# Reshaping a minibinder against a beta/gamma crystallin

The starting design was a 93-residue helical minibinder, and its target was a beta/gamma crystallin from an unclassified Hyphomicrobiales bacterium.

Target sequence: MNRYCALALLLFVGSWPAQAGSPADQGFRKLTGPQIRMVLVGKTFTDETHFSNRYKADGTIDGFSMGKKILNTWRIVTDELCITNSFGELCYAVWKKGTDVQLVYKYSDITLYGSIK

Starting binder: NELELTEEEKKLAFKFLKRLKRLVKKEGIPFDEGTEKALEEFVEKNKDKFSPEEIKKIEKKLLRKAVLFFHYGQNVDPDNPEDDDELEEIIDL

The binder's third helix supplied much of the interface, with Phe70 against the target's stretch from Ile83 to Leu90. Helices 1 and 2 helped surround the target's Phe87, while helix 4 lay along the target's Met66 and Lys68. Every structure and outcome here came from computation, and none from an assay.

## Round 1: K25R + R64K

The binder's Lys25, in helix 1, hydrogen-bonded to the backbone of the target's Ser86, and Arg64, in helix 3, rested on the target's Ile110. Predicted affinity stayed level with the starting design, which remained the running best.

Arg25 found no steady partner, while Lys64 still reached the target's Ile110. Both replacements kept a long, positive side chain, which may explain the tolerance.

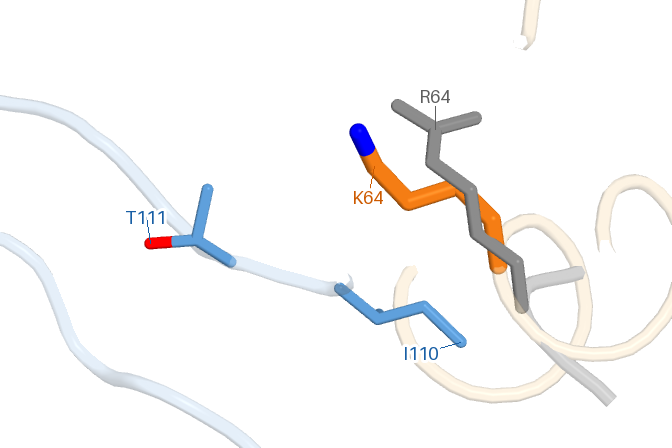
R64K near the target's Ile110 and Thr111, with the old side chain gray, the new one orange and target residues blue. Only one of the repeated predictions is pictured each time, with dashes for its possible hydrogen bonds; the text follows the consensus of the predictions, so the two can differ.

## Round 2: V67A + Q74L + L93F

Val67, in helix 3, packed against the target's Tyr105 and Ile110. In the loops, Gln74 hydrogen-bonded to the target's Asn72, and Leu93 met the target's His50 and Met66. The modelled variant held on more loosely than the running best and was dropped.

Ala67 no longer reached the target, and Leu74 lost the hydrogen bond, although Phe93 kept both neighbors. Those two losses were the likelier causes.

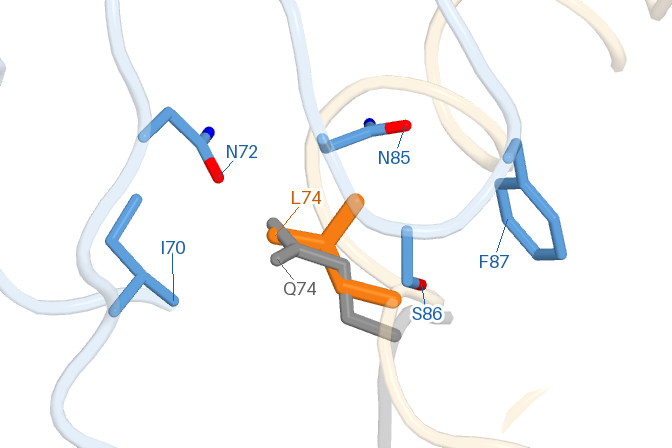
Q74L near the target's Asn72, Asn85 and Phe87.

## Round 3: F69I + F70E

In helix 3, Phe69 leaned on the target's Phe87, and Phe70 spread across the target's Ile83, Asn85 and Phe87 through Leu90. The predicted grip was looser than before, so neither replacement stayed.

Ile69 lost contact. Glu70 kept the backbone hydrogen bond to the target's Asn85 but packed only on Phe87 and Leu90. A carboxylate probably suited these greasy side chains poorly.

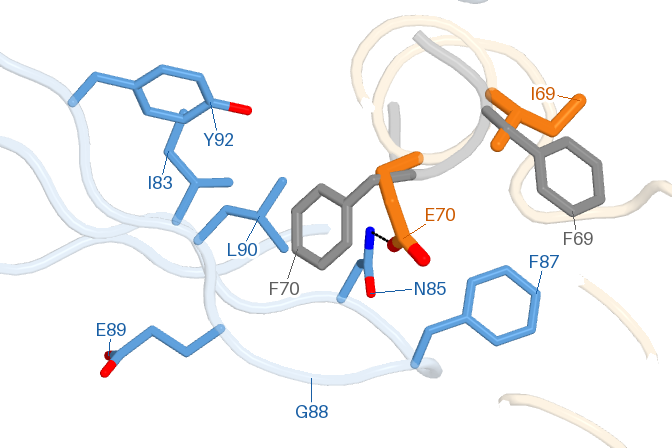
F70E and F69I near the target's Asn85, Phe87 and Leu90.

## Round 4: K60T + F70W + E89K

Alongside Phe70, this round replaced helix 3's Lys60, salt-bridged to the target's Asp109, and helix 4's Glu89, resting on the target's Met66. The combination was a predicted loss for binding and was discarded.

Thr60 gave up the bridge, and Lys89 only grazed the target's Met66. Trp70 reached the target's Tyr92 but left Gly88 and Glu89, perhaps because its larger ring sat differently. Any of the three could have contributed.

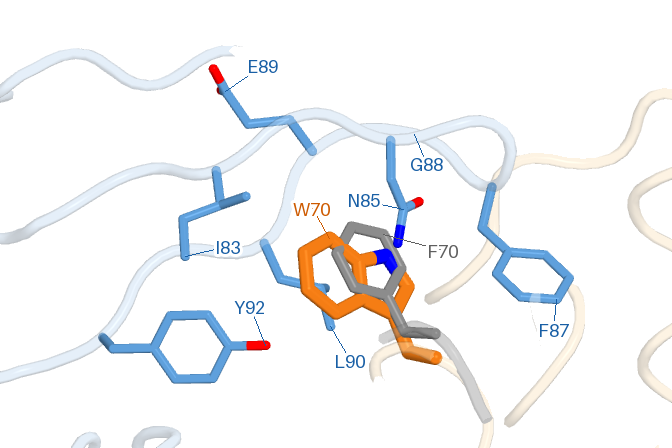
F70W near the target's Asn85, Phe87 and Tyr92.

## Round 5: L68F

Leu68, in helix 3, only brushed the target's Leu112. With phenylalanine there, predicted affinity rose, and the variant became the running best.

Phe68 itself merely skimmed the target's Thr111, so its contacts did not explain the gain. Elsewhere, the binder's Leu3 and Lys60 met the target's Asp109 and Tyr107, respectively, hinting at a small adjustment in fit.

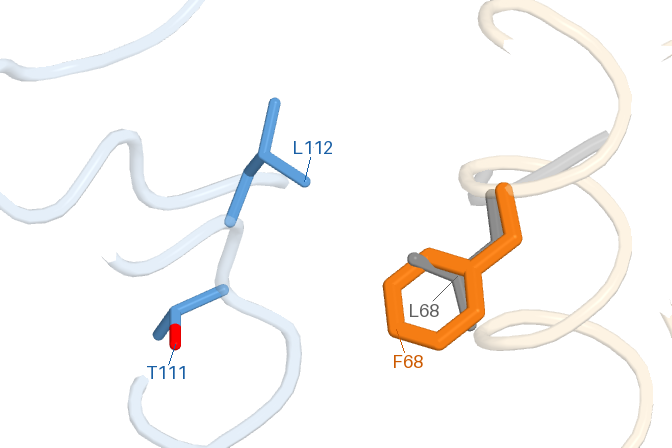
L68F near the target's Thr111 and Leu112.

## Round 6: E40R + F70Y + E86Y

Glu40, in helix 2, had no steady partner, Phe70 covered the target's Phe87 loop, and Glu86, in helix 4, formed a salt bridge with the target's Lys68. The variant was predicted to hold on far more loosely than the running best and was set aside.

Arg40 stayed out of contact. Tyr70 hydrogen-bonded to the target's backbone at Ile83, Gly88 and Leu90, while Tyr86 traded the bridge for a faint touch on the target's Met66. Burying a hydroxyl costs its bonds to water, so the new hydrogen bonds may have earned little.

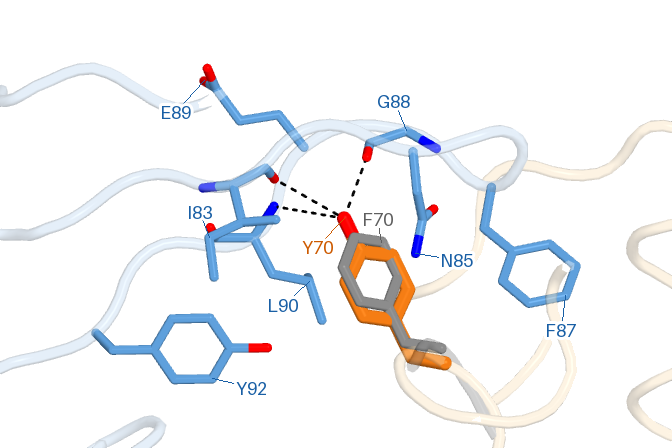
F70Y near the target's Ile83, Gly88 and Leu90.

## Round 7: E89R + L93F

Near the binder's C terminus, Glu89 touched the target's Met66 and Leu93 the target's His50. The computed grip was no tighter or looser than before, and the running best stood.

Arg89 drew back from the target's Met66, while Phe93 covered both that residue and His50. The changes may have offset each other, or this edge may have been forgiving.

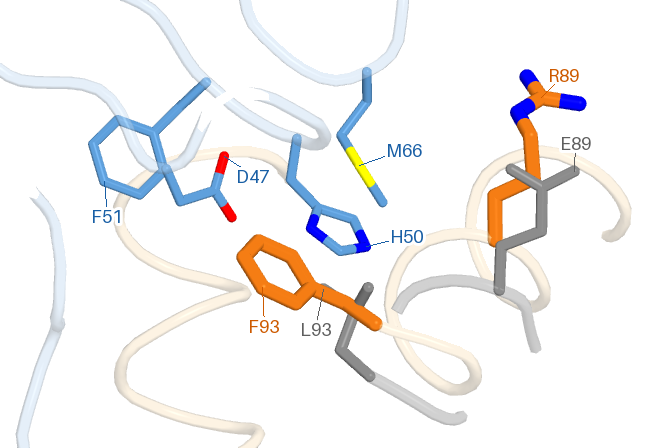
L93F and E89R near the target's His50 and Met66.

## Round 8: F68V + E89Q

The binder's Phe68 lay lightly against the target's Thr111, and its Glu89 against the target's Met66. The prediction counted this pair as a loss for binding, and it was not kept.

Gln89 preserved its contact, but Val68 had none, and the contacts gained elsewhere in round 5 vanished. This fitted a preference for bulk at position 68, though the lost charge at 89 could also have mattered.

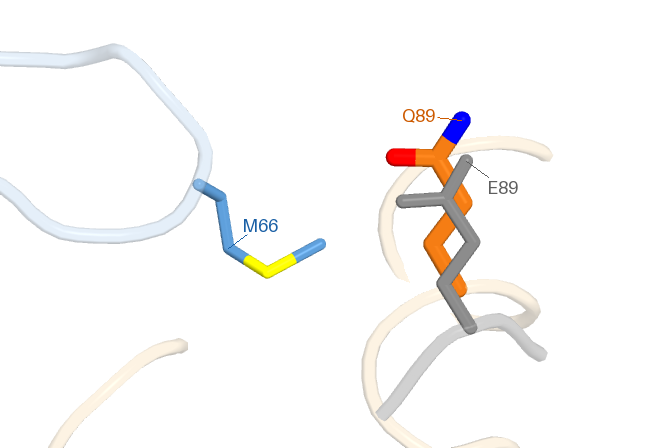
E89Q beside the target's Met66.

## Round 9: F31Y + F70V + E86Y

Phe31, in helix 2, shared the target's Phe87 and Leu90 with the binder's Phe70, while Glu86 paired with the target's Lys68. Predicted affinity fell sharply, leaving the running best unchanged.

Tyr31 let go of the target's Phe87, short Val70 covered much less of that loop, and Tyr86 again lost the bridge. Thinner packing was a plausible cause, but E86Y had also featured in round 6's large drop.

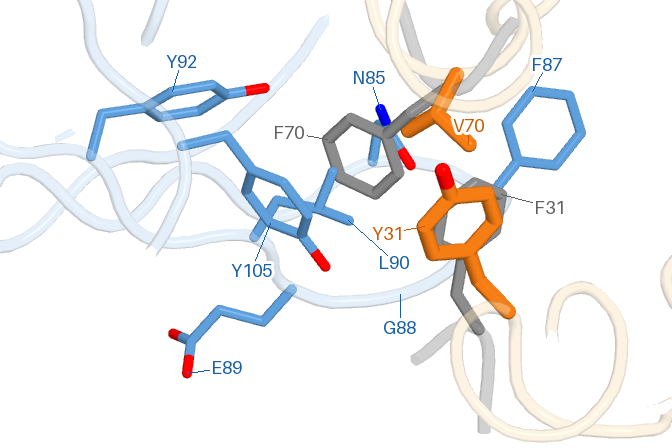
F70V and F31Y near the target's Phe87 and Leu90.

## Round 10: D32I

In the running best, helix 2's Asp32 made only slight contact with the target's Tyr105. After D32I, the modelled binder held on more loosely, so aspartate stayed.

Ile32 packed on the target's Leu90, but the binder lost contacts with the target's Tyr107 and Asp109. The new hydrophobic contact may have come at the expense of the wider fit.

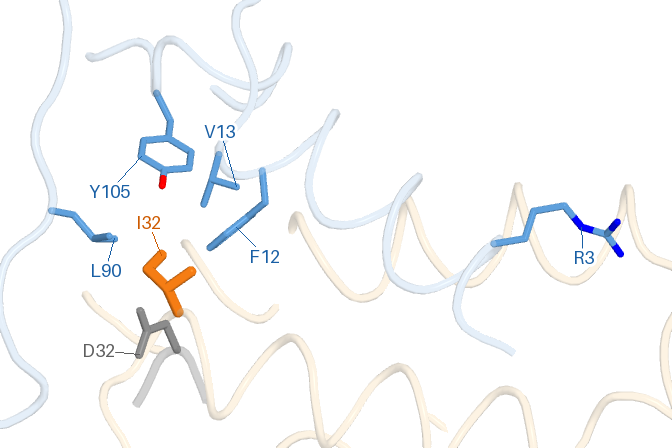
D32I near the target's Leu90 and Tyr105.

## Round 11: Y72F + Q74P + E86I

Tyr72, in helix 3, sat against the target's His50, Phe51 and Met66. Gln74, in the following loop, touched the target's Asn85 and Phe87, and Glu86 bridged to the target's Lys68. The predicted grip was tighter than before, and all three replacements entered the running best.

Phe72 added the target's Ser65 and Leu112, Pro74 kept both neighbors, and Ile86 packed on the target's Met66 and Lys68. The binder's Asp83 took over the salt bridge, and its Asn75 hydrogen-bonded to the backbone of the target's Lys69. Better nonpolar packing with the charge still paired could explain the gain, though no replacement was tested alone.

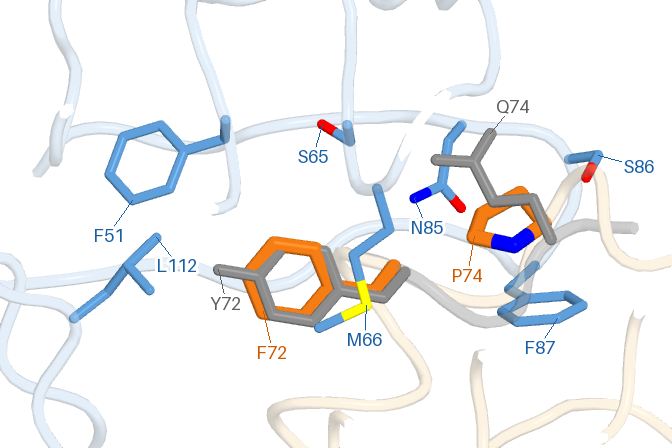
Y72F and Q74P near the target's Phe51, Met66 and Phe87.

## Round 12: N1S + V67I

The binder's terminal Asn1 had no steady partner, and Val67 rested on the target's Tyr105 and Ile110. This pair was a predicted gain for binding and became the running best.

Ser1 stayed free, and Ile67 kept valine's partners, so no new contact explained the result. Isoleucine's extra carbon may have filled the hydrophobic space better, consistent with alanine falling short in round 2.

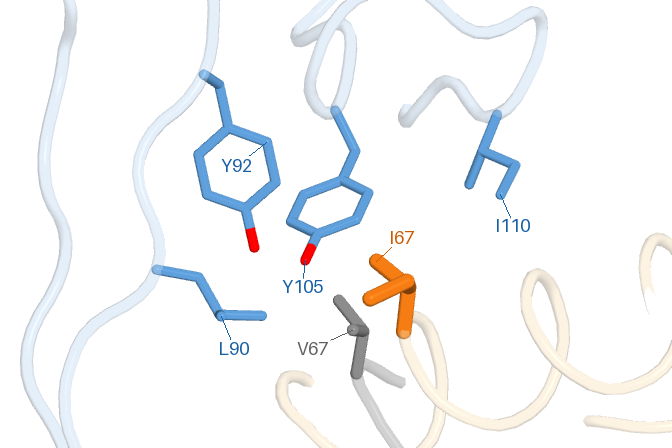
V67I near the target's Tyr105 and Ile110.

## Round 13: L3F + F70K

Leu3, in the binder's opening loop, touched the target's Asp109, and Phe70 lay along the target's Asn85 and Phe87 through Leu90. Predicted affinity rose, and both replacements were carried forward.

Phe3 kept its partner. Lys70 packed on the target's Phe87, Gly88 and Leu90 and added a hydrogen bond to the backbone of the target's Glu89. Its flexible carbon chain could plausibly replace some of the ring's packing while presenting an amine to the backbone. The binder's Arg64 also gained a salt bridge to the target's Asp109, and credit could not be divided between the replacements.

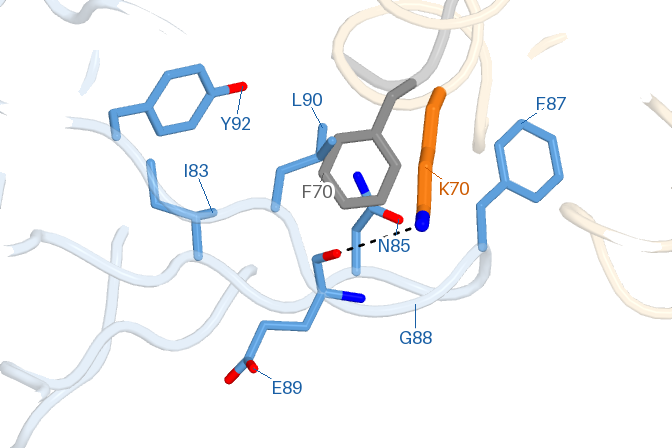
F70K near the target's Phe87, Glu89 and Leu90.

## Round 14: D83L

Asp83, in helix 4, supplied the salt bridge to the target's Lys68. After D83L, the binder was predicted to hold on far more loosely, and the replacement was rejected.

The variant could not be placed reliably on the target, so its contacts were unknown. Leucine cannot pair with a charge, which suggested that the bridge had become an anchor, although an effect on the binder's own fold was also possible.

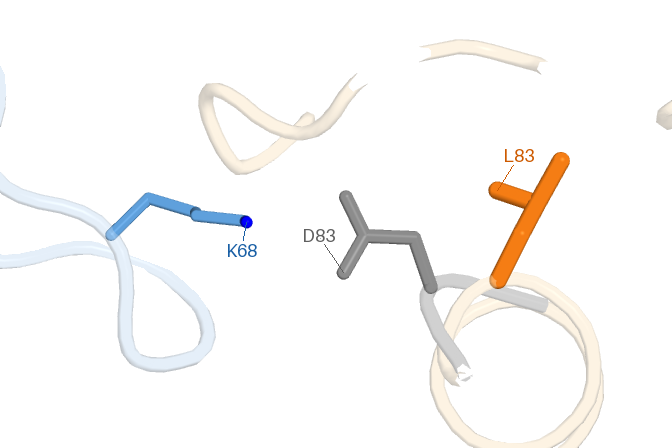
D83L near the target's Lys68, with the variant laid onto the earlier design's pose.

## Round 15: K70Y + P74T

The binder's Lys70 bonded to the target's backbone at Asn85 and Glu89, while Pro74 touched the target's Asn85 and Phe87. The modelled grip was much looser than before, and the running best stood.

Thr74 kept the same partners. Tyr70 bonded to the target's backbone at Ile83 and Gly88, much as in round 6, and Arg64 lost its bridge to the target's Asp109. Tyrosine may have been too rigid to place its polar tip comfortably, or the loop may have needed proline's stiffness.

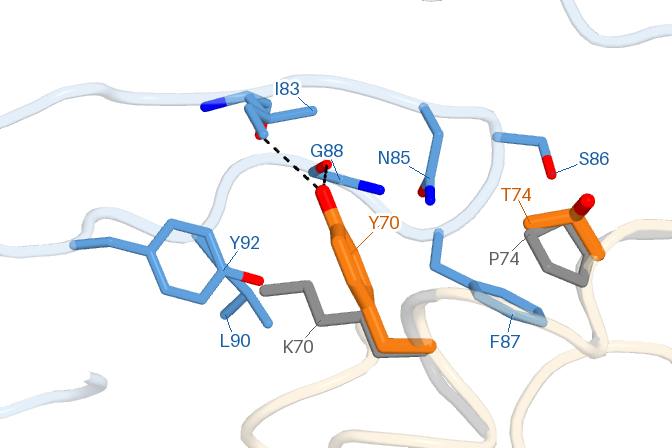
K70Y and P74T near the target's Asn85, Phe87 and Gly88, with the old binder laid onto the new pose.

## Round 16: F72S + I86F

The binder's Phe72 packed on the target's Phe51, Met66 and Leu112, and its Ile86 on the target's Met66 and Lys68. The pair was a large predicted loss for binding and was discarded.

The binder shifted. Ser72 offered only a backbone hydrogen bond to the target's Ser65, and Phe86 lost the target's Lys68. Removing a ring from the hydrophobic patch probably left a gap that the other replacement could not fill.

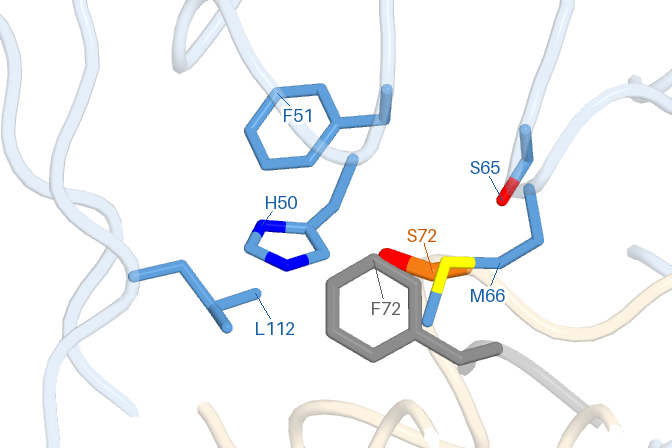
F72S near the target's Phe51, Met66 and Leu112.

## Round 17: R64W + N75S + L93A

Arg64 engaged the target's Asp109 and Ile110, the loop residue Asn75 held the target's Lys68 and the backbone of Lys69, and Leu93 grazed the target's His50 and Met66. Predicted affinity fell steeply, so none was kept.

The pose moved again. Trp64 packed on the target's Ile110 and Thr111 without a salt bridge, Ser75 lost the hydrogen bond, and Ala93 touched the target's His50. Losing two polar links at once was a likely cause.

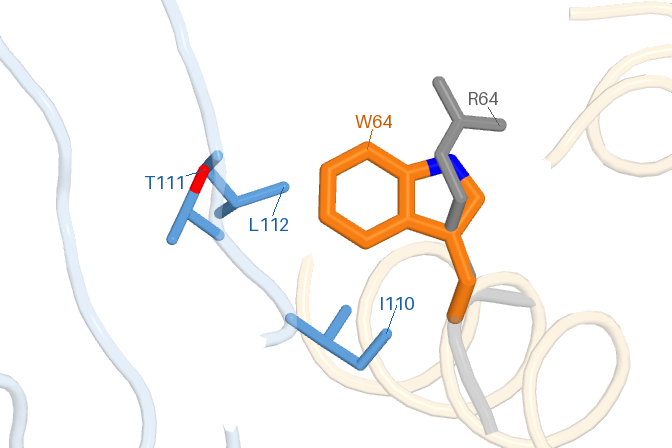
R64W near the target's Ile110 and Thr111, with the old binder laid onto the new pose.

## Round 18: F3Y + F69Y + E89R

The binder's Phe3 and Phe69 rested on the target's Asp109 and Phe87, respectively, while its Glu89 hydrogen-bonded to the target's His50 and touched Met66. The modelled variant held on more loosely than the running best and was dropped.

Tyr69 kept its contact, and Arg89 moved its hydrogen bond to the backbone of the target's Thr49. Tyr3 bonded to the target's Asp109, but Arg64's bridge disappeared and the binder's Glu2 came near that same negative charge. This exchange may have been unfavorable.

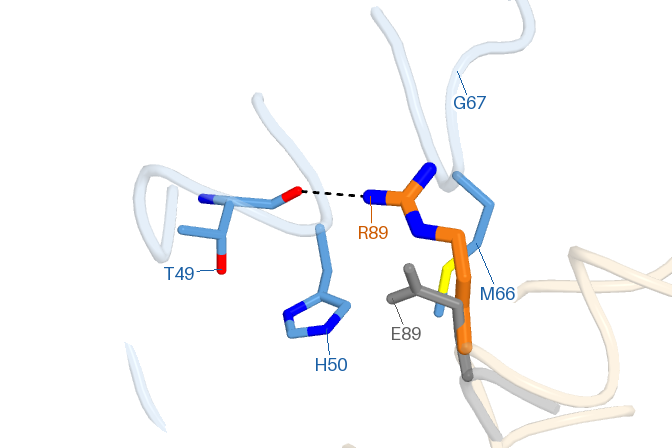
E89R near the target's Thr49, His50 and Met66.

## The final design

The overall best came from round 13 and carried N1S + L3F + V67I + L68F + F70K + Y72F + Q74P + E86I. It was predicted to bind far better than the start, with a confidently modelled interface.

Final binder: SEFELTEEEKKLAFKFLKRLKRLVKKEGIPFDEGTEKALEEFVEKNKDKFSPEEIKKIEKKLLRKAIFFKHFGPNVDPDNPEDDDILEEIIDL

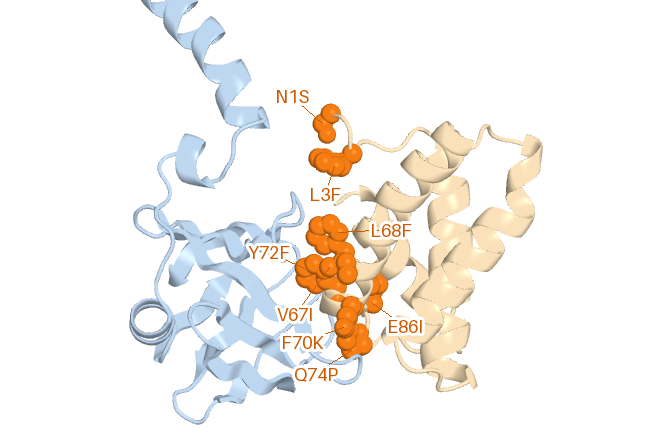
The final complex, with the target pale blue, the binder pale orange and side chains that differ from the start as orange spheres.

## What this target wants

The predictions favored hydrophobic packing held between two salt bridges. Binder Ile67 and Phe68 covered the target's Tyr105, Ile110 and Leu112, while binder Phe72 and Ile86 met the patch around the target's Met66. Binder Val24, Lys25, Phe31, Phe69 and Pro74 surrounded the target's Phe87. At binder position 70, the favored designs had phenylalanine or, alongside Phe3, lysine.

Among polar contacts, the predictions favored an acid at binder position 83 for the target's Lys68, and Arg64 for the target's Asp109. Binder His71 and Asn75 supplied hydrogen bonds to the target's Tyr92 and the backbone of Lys69.

The clearest things to avoid, each tested alone, were leucine at binder position 83 and isoleucine at 32. On evidence from combined replacements, the predictions also disfavored small side chains at 67, 68 and 72, aromatic rings at 86, and glutamate, valine, tryptophan or tyrosine at 70.